Editing a minibinder against translation initiation factor 5A

The target is eukaryotic translation initiation factor 5A from Spirotrichea, a group of ciliates.

Target sequence: MEDDEYQFETGDAGSGGIEKVSAGSLKKGDLVMIKGHPCKVVSFSTAKTGKHGSAKAMVTGIDIFSSNKYECTFSTGDNVDAPLMKRQEFTLINIEDDGYVSLMNDAGDVKEDLKLPEDEWLKDVADKIREIFTEGKKECLVAVVSAMGNEKIISVKEGKDV

Our starting binder, 72 residues long: SEERRFLRAMIEAGAVEALYEFKEAVDSDEPSDFDAFPEEEQRDFRDRFEFFLDFVGDFTEEEIRRMRRRLQ

Co-folded model of the target and the binder:
Amino acid sequence: MEDDEYQFETGDAGSGGIEKVSAGSLKKGDLVMIKGHPCKVVSFSTAKTGKHGSAKAMVTGIDIFSSNKYECTFSTGDNVDAPLMKRQEFTLINIEDDGYVSLMNDAGDVKEDLKLPEDEWLKDVADKIREIFTEGKKECLVAVVSAMGNEKIISVKEGKDV
Amino acid sequence: SEERRFLRAMIEAGAVEALYEFKEAVDSDEPSDFDAFPEEEQRDFRDRFEFFLDFVGDFTEEEIRRMRRRLQ
Repeated sequence: MEDDEYQFETGDAGSGGIEKVSAGSLKKGDLVMIKGHPCKVVSFSTAKTGKHGSAKAMVTGIDIFSSNKYECTFSTGDNVDAPLMKRQEFTLINIEDDGYVSLMNDAGDVKEDLKLPEDEWLKDVADKIREIFTEGKKECLVAVVSAMGNEKIISVKEGKDV
Repeated sequence: SEERRFLRAMIEAGAVEALYEFKEAVDSDEPSDFDAFPEEEQRDFRDRFEFFLDFVGDFTEEEIRRMRRRLQ
């Protein structure tokens, strides 16, 4: 009888790295910390302030976990924090009565430490997950985003017929 | 209009379905009253649109380009 020494971990919810990037290099879709919040850039523009002023980067971002909008102005030469984000896709294999889910990656590892999202802005995602799973005709594929020690199911789509 | 419905749906947590309805309106080349919205609503619509595009993940670059063009 062999001991079960094999440990198999799904993607780490604690992907918390940050790197420095130039504010002038930001573009839509990039990640940036704004006022302490991990944001996806949705608007970016530059302007000079006065004849001798340095270029300014005017950035609007939306917090990837709260959906709140934040605005900030940087000098384009400043370094800003870009949170490292991990996005993984899983197949939903179970929903518990308390809302915890069982998620399986392509390697067959099971992740069971997340709930269906309870945030108002993700209500239609949570409803769609339950609909697909309860109907049982198609695979239910979910995406999980992790950054800055936070982790959340953020999207759903149908997969292959079951 | 579909743009106003989409903005309201994002605020009220219906954004994924409303985004697909907006795409269908763009594909059908339905008339738009987006330019008649208050400027702040137009900006907020564009910002929320860009944020939600990645959550759906099903649109081609051409489809995204058409939707962006409608919001110009």

The site lies mostly on the target's strands, with hydrophobic residues such as V42, I62 and I154 among charged ones such as K40, K69 and R87. It also includes I64 and W121 in loops and D124 in a helix. Every structure and outcome here is computed, and none is measured. Each step edits the parent, meaning the leading design so far, and is judged against it.

Step 1. In the binder's third helix, D47 packs against the target's V42 and K69, forming a salt bridge with the latter. R48 lies on the target's I62 and hydrogen-bonds to its S67 backbone. Would D47→A with R48→K be a gain or a loss for predicted binding?

Prediction: A large loss. No reliable bound pose emerges. Alanine cannot form the salt bridge, and lysine may not reproduce arginine's contacts, but we cannot separate the two effects.

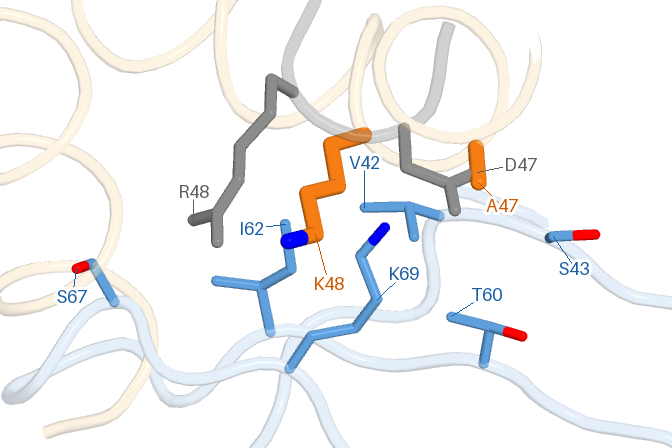
D47→A and R48→K overlaid on the parent's pose near the target's V42, I62, S67 and K69, with old side chains gray, new ones orange and target residues blue. Only one of the repeated predictions is pictured each time, with dashes for its possible hydrogen bonds; the description keeps to bonds found in a majority of the models.

Step 2. The binder's A13, in a loop, touches the target's W121. Its F55, in the third helix, packs against the target's I154 and makes a backbone hydrogen bond to S155. Is this binder improved by A13→G with F55→M?

Prediction: It appears so, and both edits enter the parent. G13 only grazes the target's W121 and D124, while M55 reaches I64, V145 and I154, its backbone now bonding to R87. Flexible methionine may fit this hydrophobic patch better than a rigid ring, though glycine could share the credit.

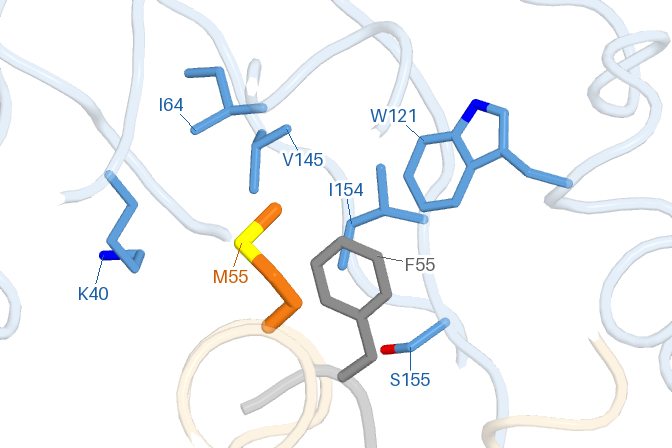
F55→M with the target's I64, V145 and I154.

Step 3. The binder's R48 still contacts the target's I62 and S67 backbone. Is R48→E expected to increase affinity?

Prediction: No; a large decrease is expected. The model finds no convincing pose. Glutamate is shorter and cannot donate a hydrogen bond, so it probably serves neither contact well.

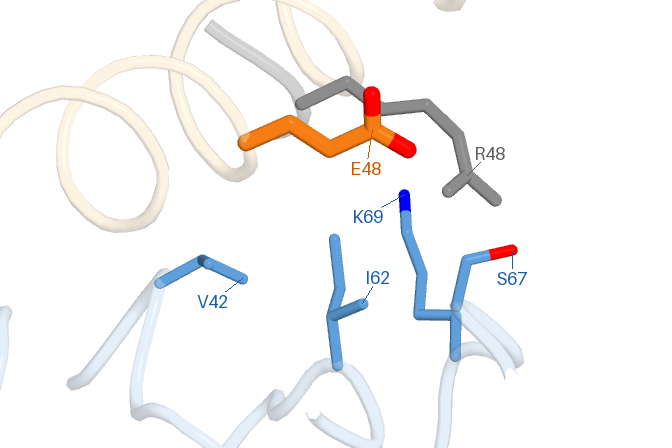
R48→E overlaid on the parent's pose beside the target's I62, S67 and K69.

Step 4. The binder's F51, in the third helix, sits among the target's K40, I62, D63, I64 and W121. Does F51→Y make a better binder in the model?

Prediction: No, a worse one. Tyrosine adds hydrogen bonds to the target's backbone at D63 and I64, but loses the packing against D63 and W121. Making room for the hydroxyl seems to cost more than the new bonds repay.

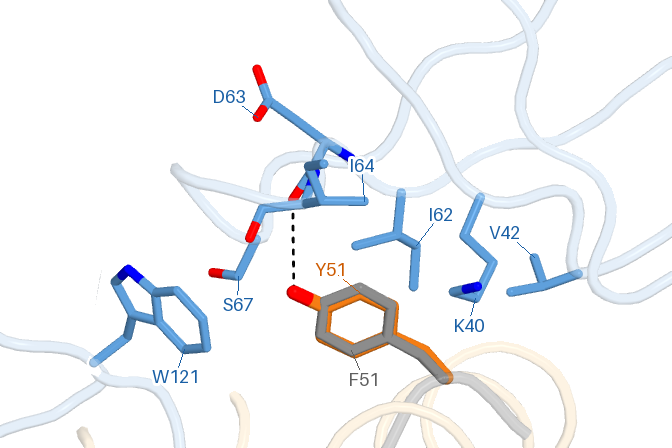
F51→Y among the target's K40, I62, D63, I64 and W121.

Step 5. The binder's D54 forms a salt bridge with the target's K40, and M55 rests on the target's I64, V145 and I154. Do you think D54→Q with M55→W pushes predicted affinity up or down?

Prediction: Down. Q54 touches the target's K40 without the salt bridge, and W55 adds contacts with K40 and M85. Further along, the binder's V56 loses its backbone hydrogen bond to the target's R87, and D58 its salt bridge to the target's K157. The bulky ring may displace this stretch, although the lost charge could also matter.

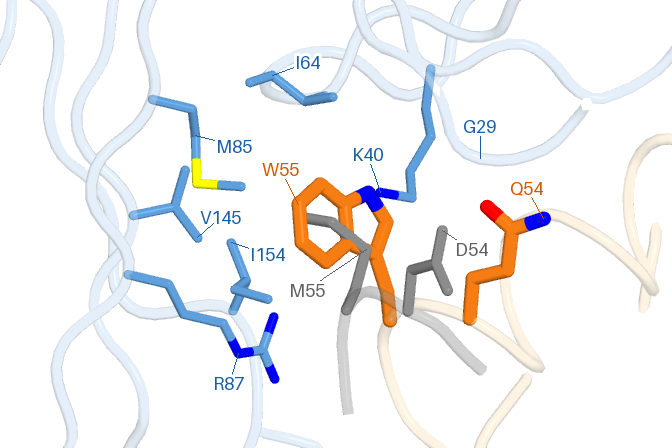
M55→W and D54→Q near the target's K40, I64, M85 and R87.

Step 6. Return to the binder's F51, whose ring spans the target's K40, I62, D63, I64 and W121. Would F51→P be a gain or a loss in the model?

Prediction: A large loss, with no dependable pose. Proline removes the aromatic ring and lacks the backbone NH a helix needs, so packing and helix probably both suffer.

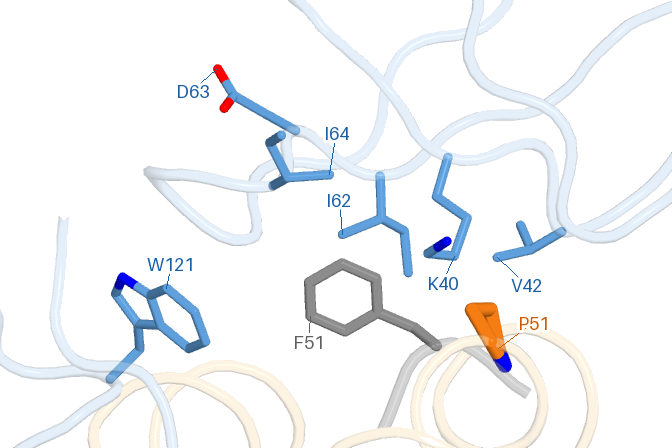
F51→P overlaid on the parent's pose near the target's I62, I64 and W121.

Step 7. The binder's G13 brushes the target's W121 and D124, R48 meets its I62 and S67, and M55 covers its I64, V145 and I154. Is the binder improved by G13→S, R48→A and M55→L together?

Prediction: It appears not; modelled binding worsens sharply, leaving no trustworthy pose. Stripping position 48 to a methyl group is a plausible cause, but serine and leucine are not tested separately.

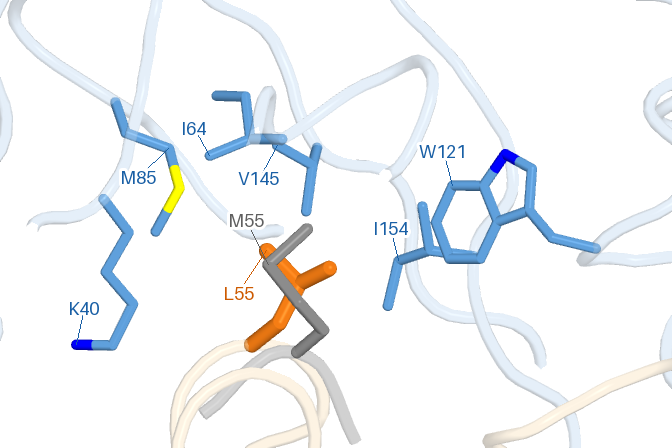
M55→L near the target's I64, V145 and I154.

Step 8. Consider the binder's R48 again, lying on the target's I62 and bonded to its S67 backbone. Is R48→Y expected to increase affinity?

Prediction: Yes, an increase is expected, and Y48 joins the parent. Tyrosine keeps both contacts and adds packing against the target's K69, while the binder's M55 now also touches the target's K40. Positive charge is apparently dispensable here; reach, packing surface and a hydrogen-bond donor seem to matter more.

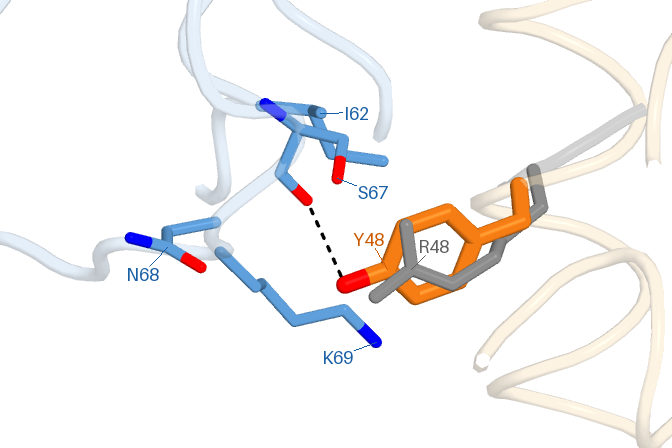
R48→Y beside the target's I62, S67 and K69.

Step 9. In the binder's loops, A15 lightly touches the target's D124 and P38 has no lasting target contact. In its third helix, F52 leans on the target's W121. Do A15→S, P38→S and F52→L make a better binder in the model?

Prediction: Yes, they do, and all three are carried forward. S15 hydrogen-bonds to the target's D124, L52 keeps the W121 contact, and S38 remains uninvolved. The binder's G13 also gains a backbone hydrogen bond to the target's S67. A hydroxyl suits a carboxylate partner, so S15 may help, but no edit is isolated.

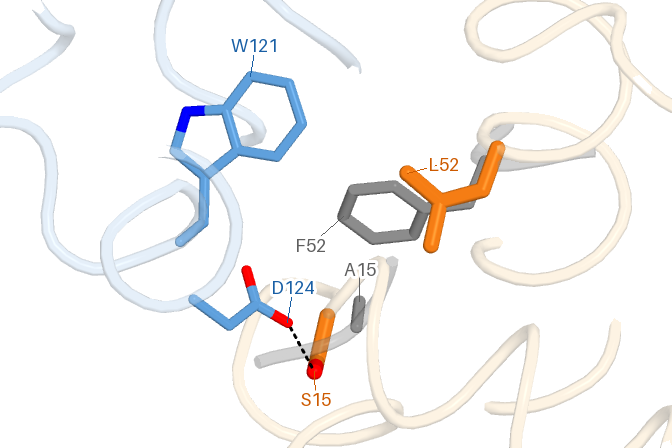
A15→S and F52→L with the target's W121 and D124.

Step 10. The binder's G13 bonds through its backbone to the target's S67, and D47 contacts the target's V42 and K69. Which way do G13→P and D47→P push predicted affinity?

Prediction: Far down. P13 has no sustained contact, and P47 keeps only the target's V42. The binder's D44 also loses its salt bridge to the target's K69, and E17 and Y48 lose hydrogen bonds to the target's D124 and S67, respectively. Proline may distort the loop, the helix or both.

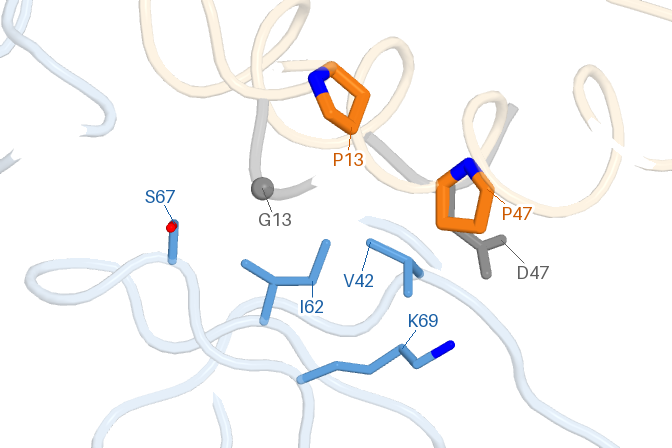
D47→P and G13→P near the target's V42, S67 and K69.

Step 11. The binder's E17, in the second helix, packs on the target's D124 and bonds to it through the backbone, despite their like charges. D47 pairs with the target's K69, and F51 sits between its K40, I62, D63, I64 and W121. Would E17→L, D47→N and F51→W be a gain or a loss for predicted binding?

Prediction: A large loss. L17 keeps its contacts, but N47 lets go of the target's K69. W51 adds the target's V42 and S67 and a hydrogen bond to the I62 backbone. The pose shifts, and the binder's D44 salt bridge and the G13 and Y48 hydrogen bonds disappear. An oversized ring and a missing charge are both plausible causes.

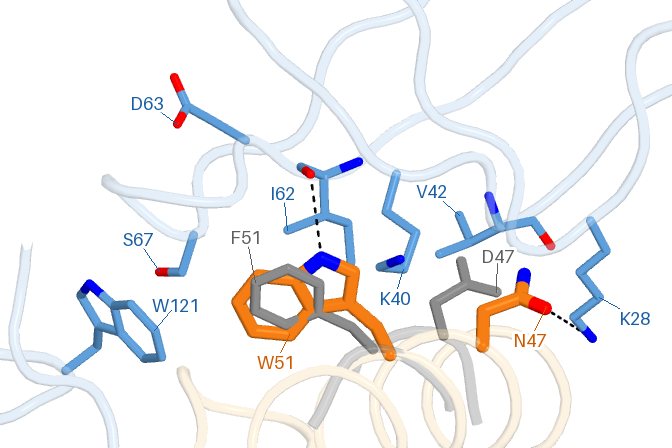
F51→W and D47→N near the target's V42, I62, S67 and W121.

Step 12. The binder's E17 still places a negative charge close to the target's D124. Is the binder improved by E17→Q alone?

Prediction: It appears not; little changes, and the parent stands. Q17 removes the like-charge pairing while keeping the packing and the backbone hydrogen bond. The repulsion presumably costs little.

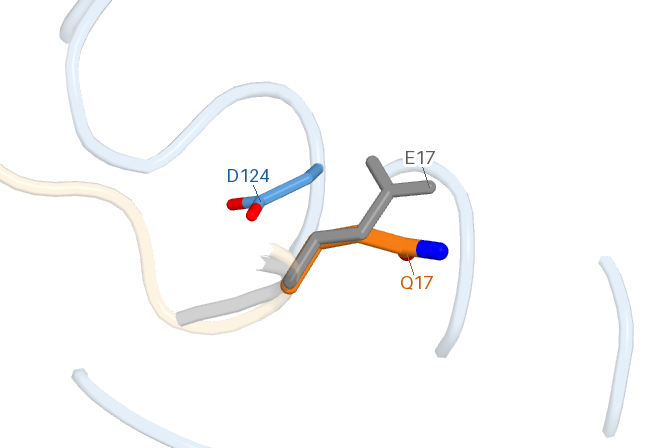
E17→Q beside the target's D124.

Step 13. The binder's E17 touches the target's D124, D44 in the third helix pairs with its K69, and Y48 packs on its I62 and S67, bonding to the S67 backbone. Are E17→M, D44→S and Y48→W expected to increase affinity?

Prediction: No; a decrease is expected. M17 packs on the target's D124 and K128 without the backbone bond, S44 loses contact, and W48 packs on I62, S67 and K69 without tyrosine's hydrogen bond. The binder's G13 bond, D47 packing on the target's K69 and L52 packing on its W121 also go. Extra hydrophobic surface seems a poor trade for these contacts.

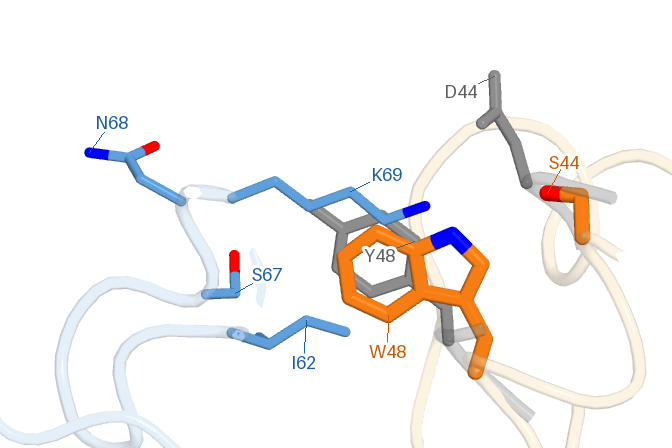
Y48→W and D44→S near the target's I62, S67 and K69.

Step 14. The binder's E3, in the first helix, makes no persistent contact with the target. Does E3→L make a better binder in the model?

Prediction: No, a much worse one. L3 makes no steady contact either, yet the binder's G13, S15 and V16 lose their holds on the target's S67, D124 and V125, respectively. The effect looks indirect, and the contacts do not reveal its cause.

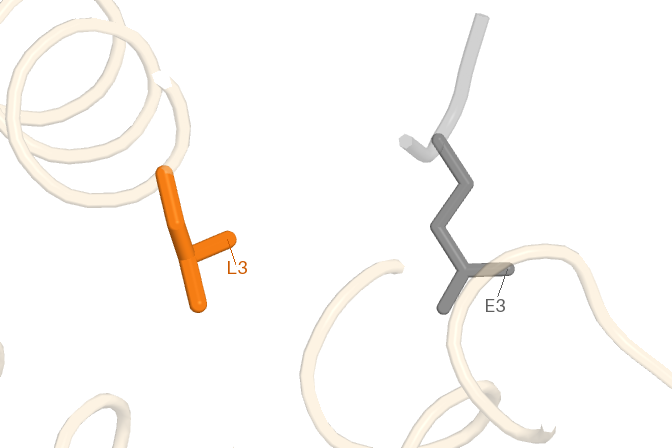
E3→L, with the parent overlaid on the variant's pose and no target residue near enough to draw.

Step 15. The binder's F49, in the third helix, has no regular contact with the target. Would you say F49→L pushes predicted affinity up or down?

Prediction: Far down, with no credible pose. Interface contacts do not explain this; the ring may support the binder's own fold.

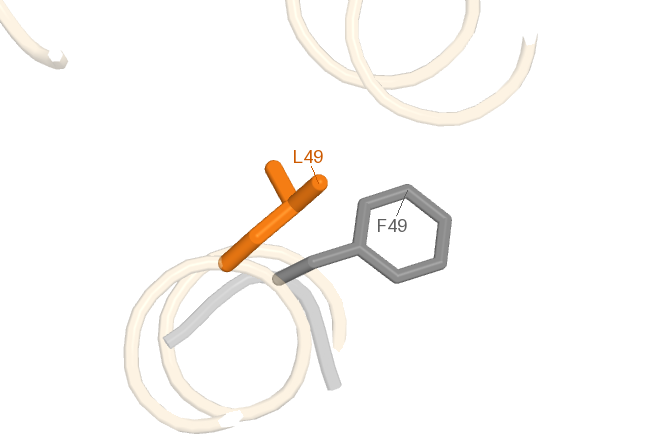
F49→L, with no target residue near enough to draw.

Step 16. The binder's M55 packs on the target's K40, I64, V145 and I154, and V56 on its S155; both make backbone hydrogen bonds to its R87. In the following loop, D58 pairs with the target's K157 but lies near its like-charged E89. Would M55→Y, V56→F and D58→Q be a gain or a loss in the model?

Prediction: A large loss. The binder cannot be placed with confidence. Two added rings may crowd the helix end, and glutamine gives up a salt bridge, but their shares are unknown.

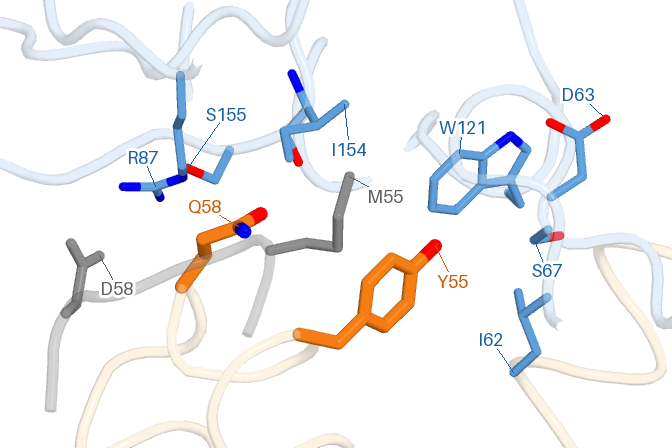
M55→Y and D58→Q near the target's R87, I154 and S155.

The best design overall comes from step 9 and carries A13→G, A15→S, P38→S, R48→Y, F52→L and F55→M. It is predicted to bind far better than the start, with a confidently modelled interface.

Final sequence: SEERRFLRAMIEGGSVEALYEFKEAVDSDEPSDFDAFSEEEQRDFRDYFEFLLDMVGDFTEEEIRRMRRRLQ

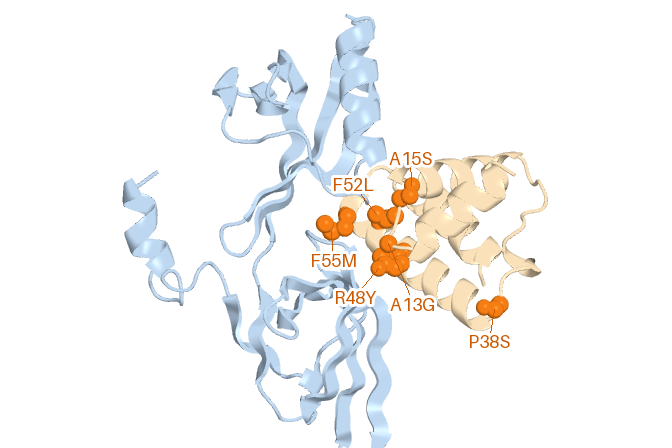
The final complex, with the target pale blue, the binder pale orange and side chains that differ from the start as orange spheres.

What does this target want? The predictions favor a binder whose third helix carries the interface: phenylalanine at 51 against the target's I62, I64 and W121, and tyrosine at 48, packing on I62 and bonding to the S67 backbone. With less certainty, because these were edited in groups, they favor flexible methionine at 55, leucine at 52, and acids at 44 and 47 facing the target's K69 and at 58 facing its K157. In the binder's loop, glycine at 13 and serine at 15 supply hydrogen bonds, while nearby 17 accepts glutamate or glutamine.

The predictions discourage proline in the interface helix, glutamate at 48, larger rings at 51, and combinations that put bulky aromatics at 55 or remove the acids facing the target's K69. They also favor keeping the binder's E3 and F49, although neither steadily touches the target.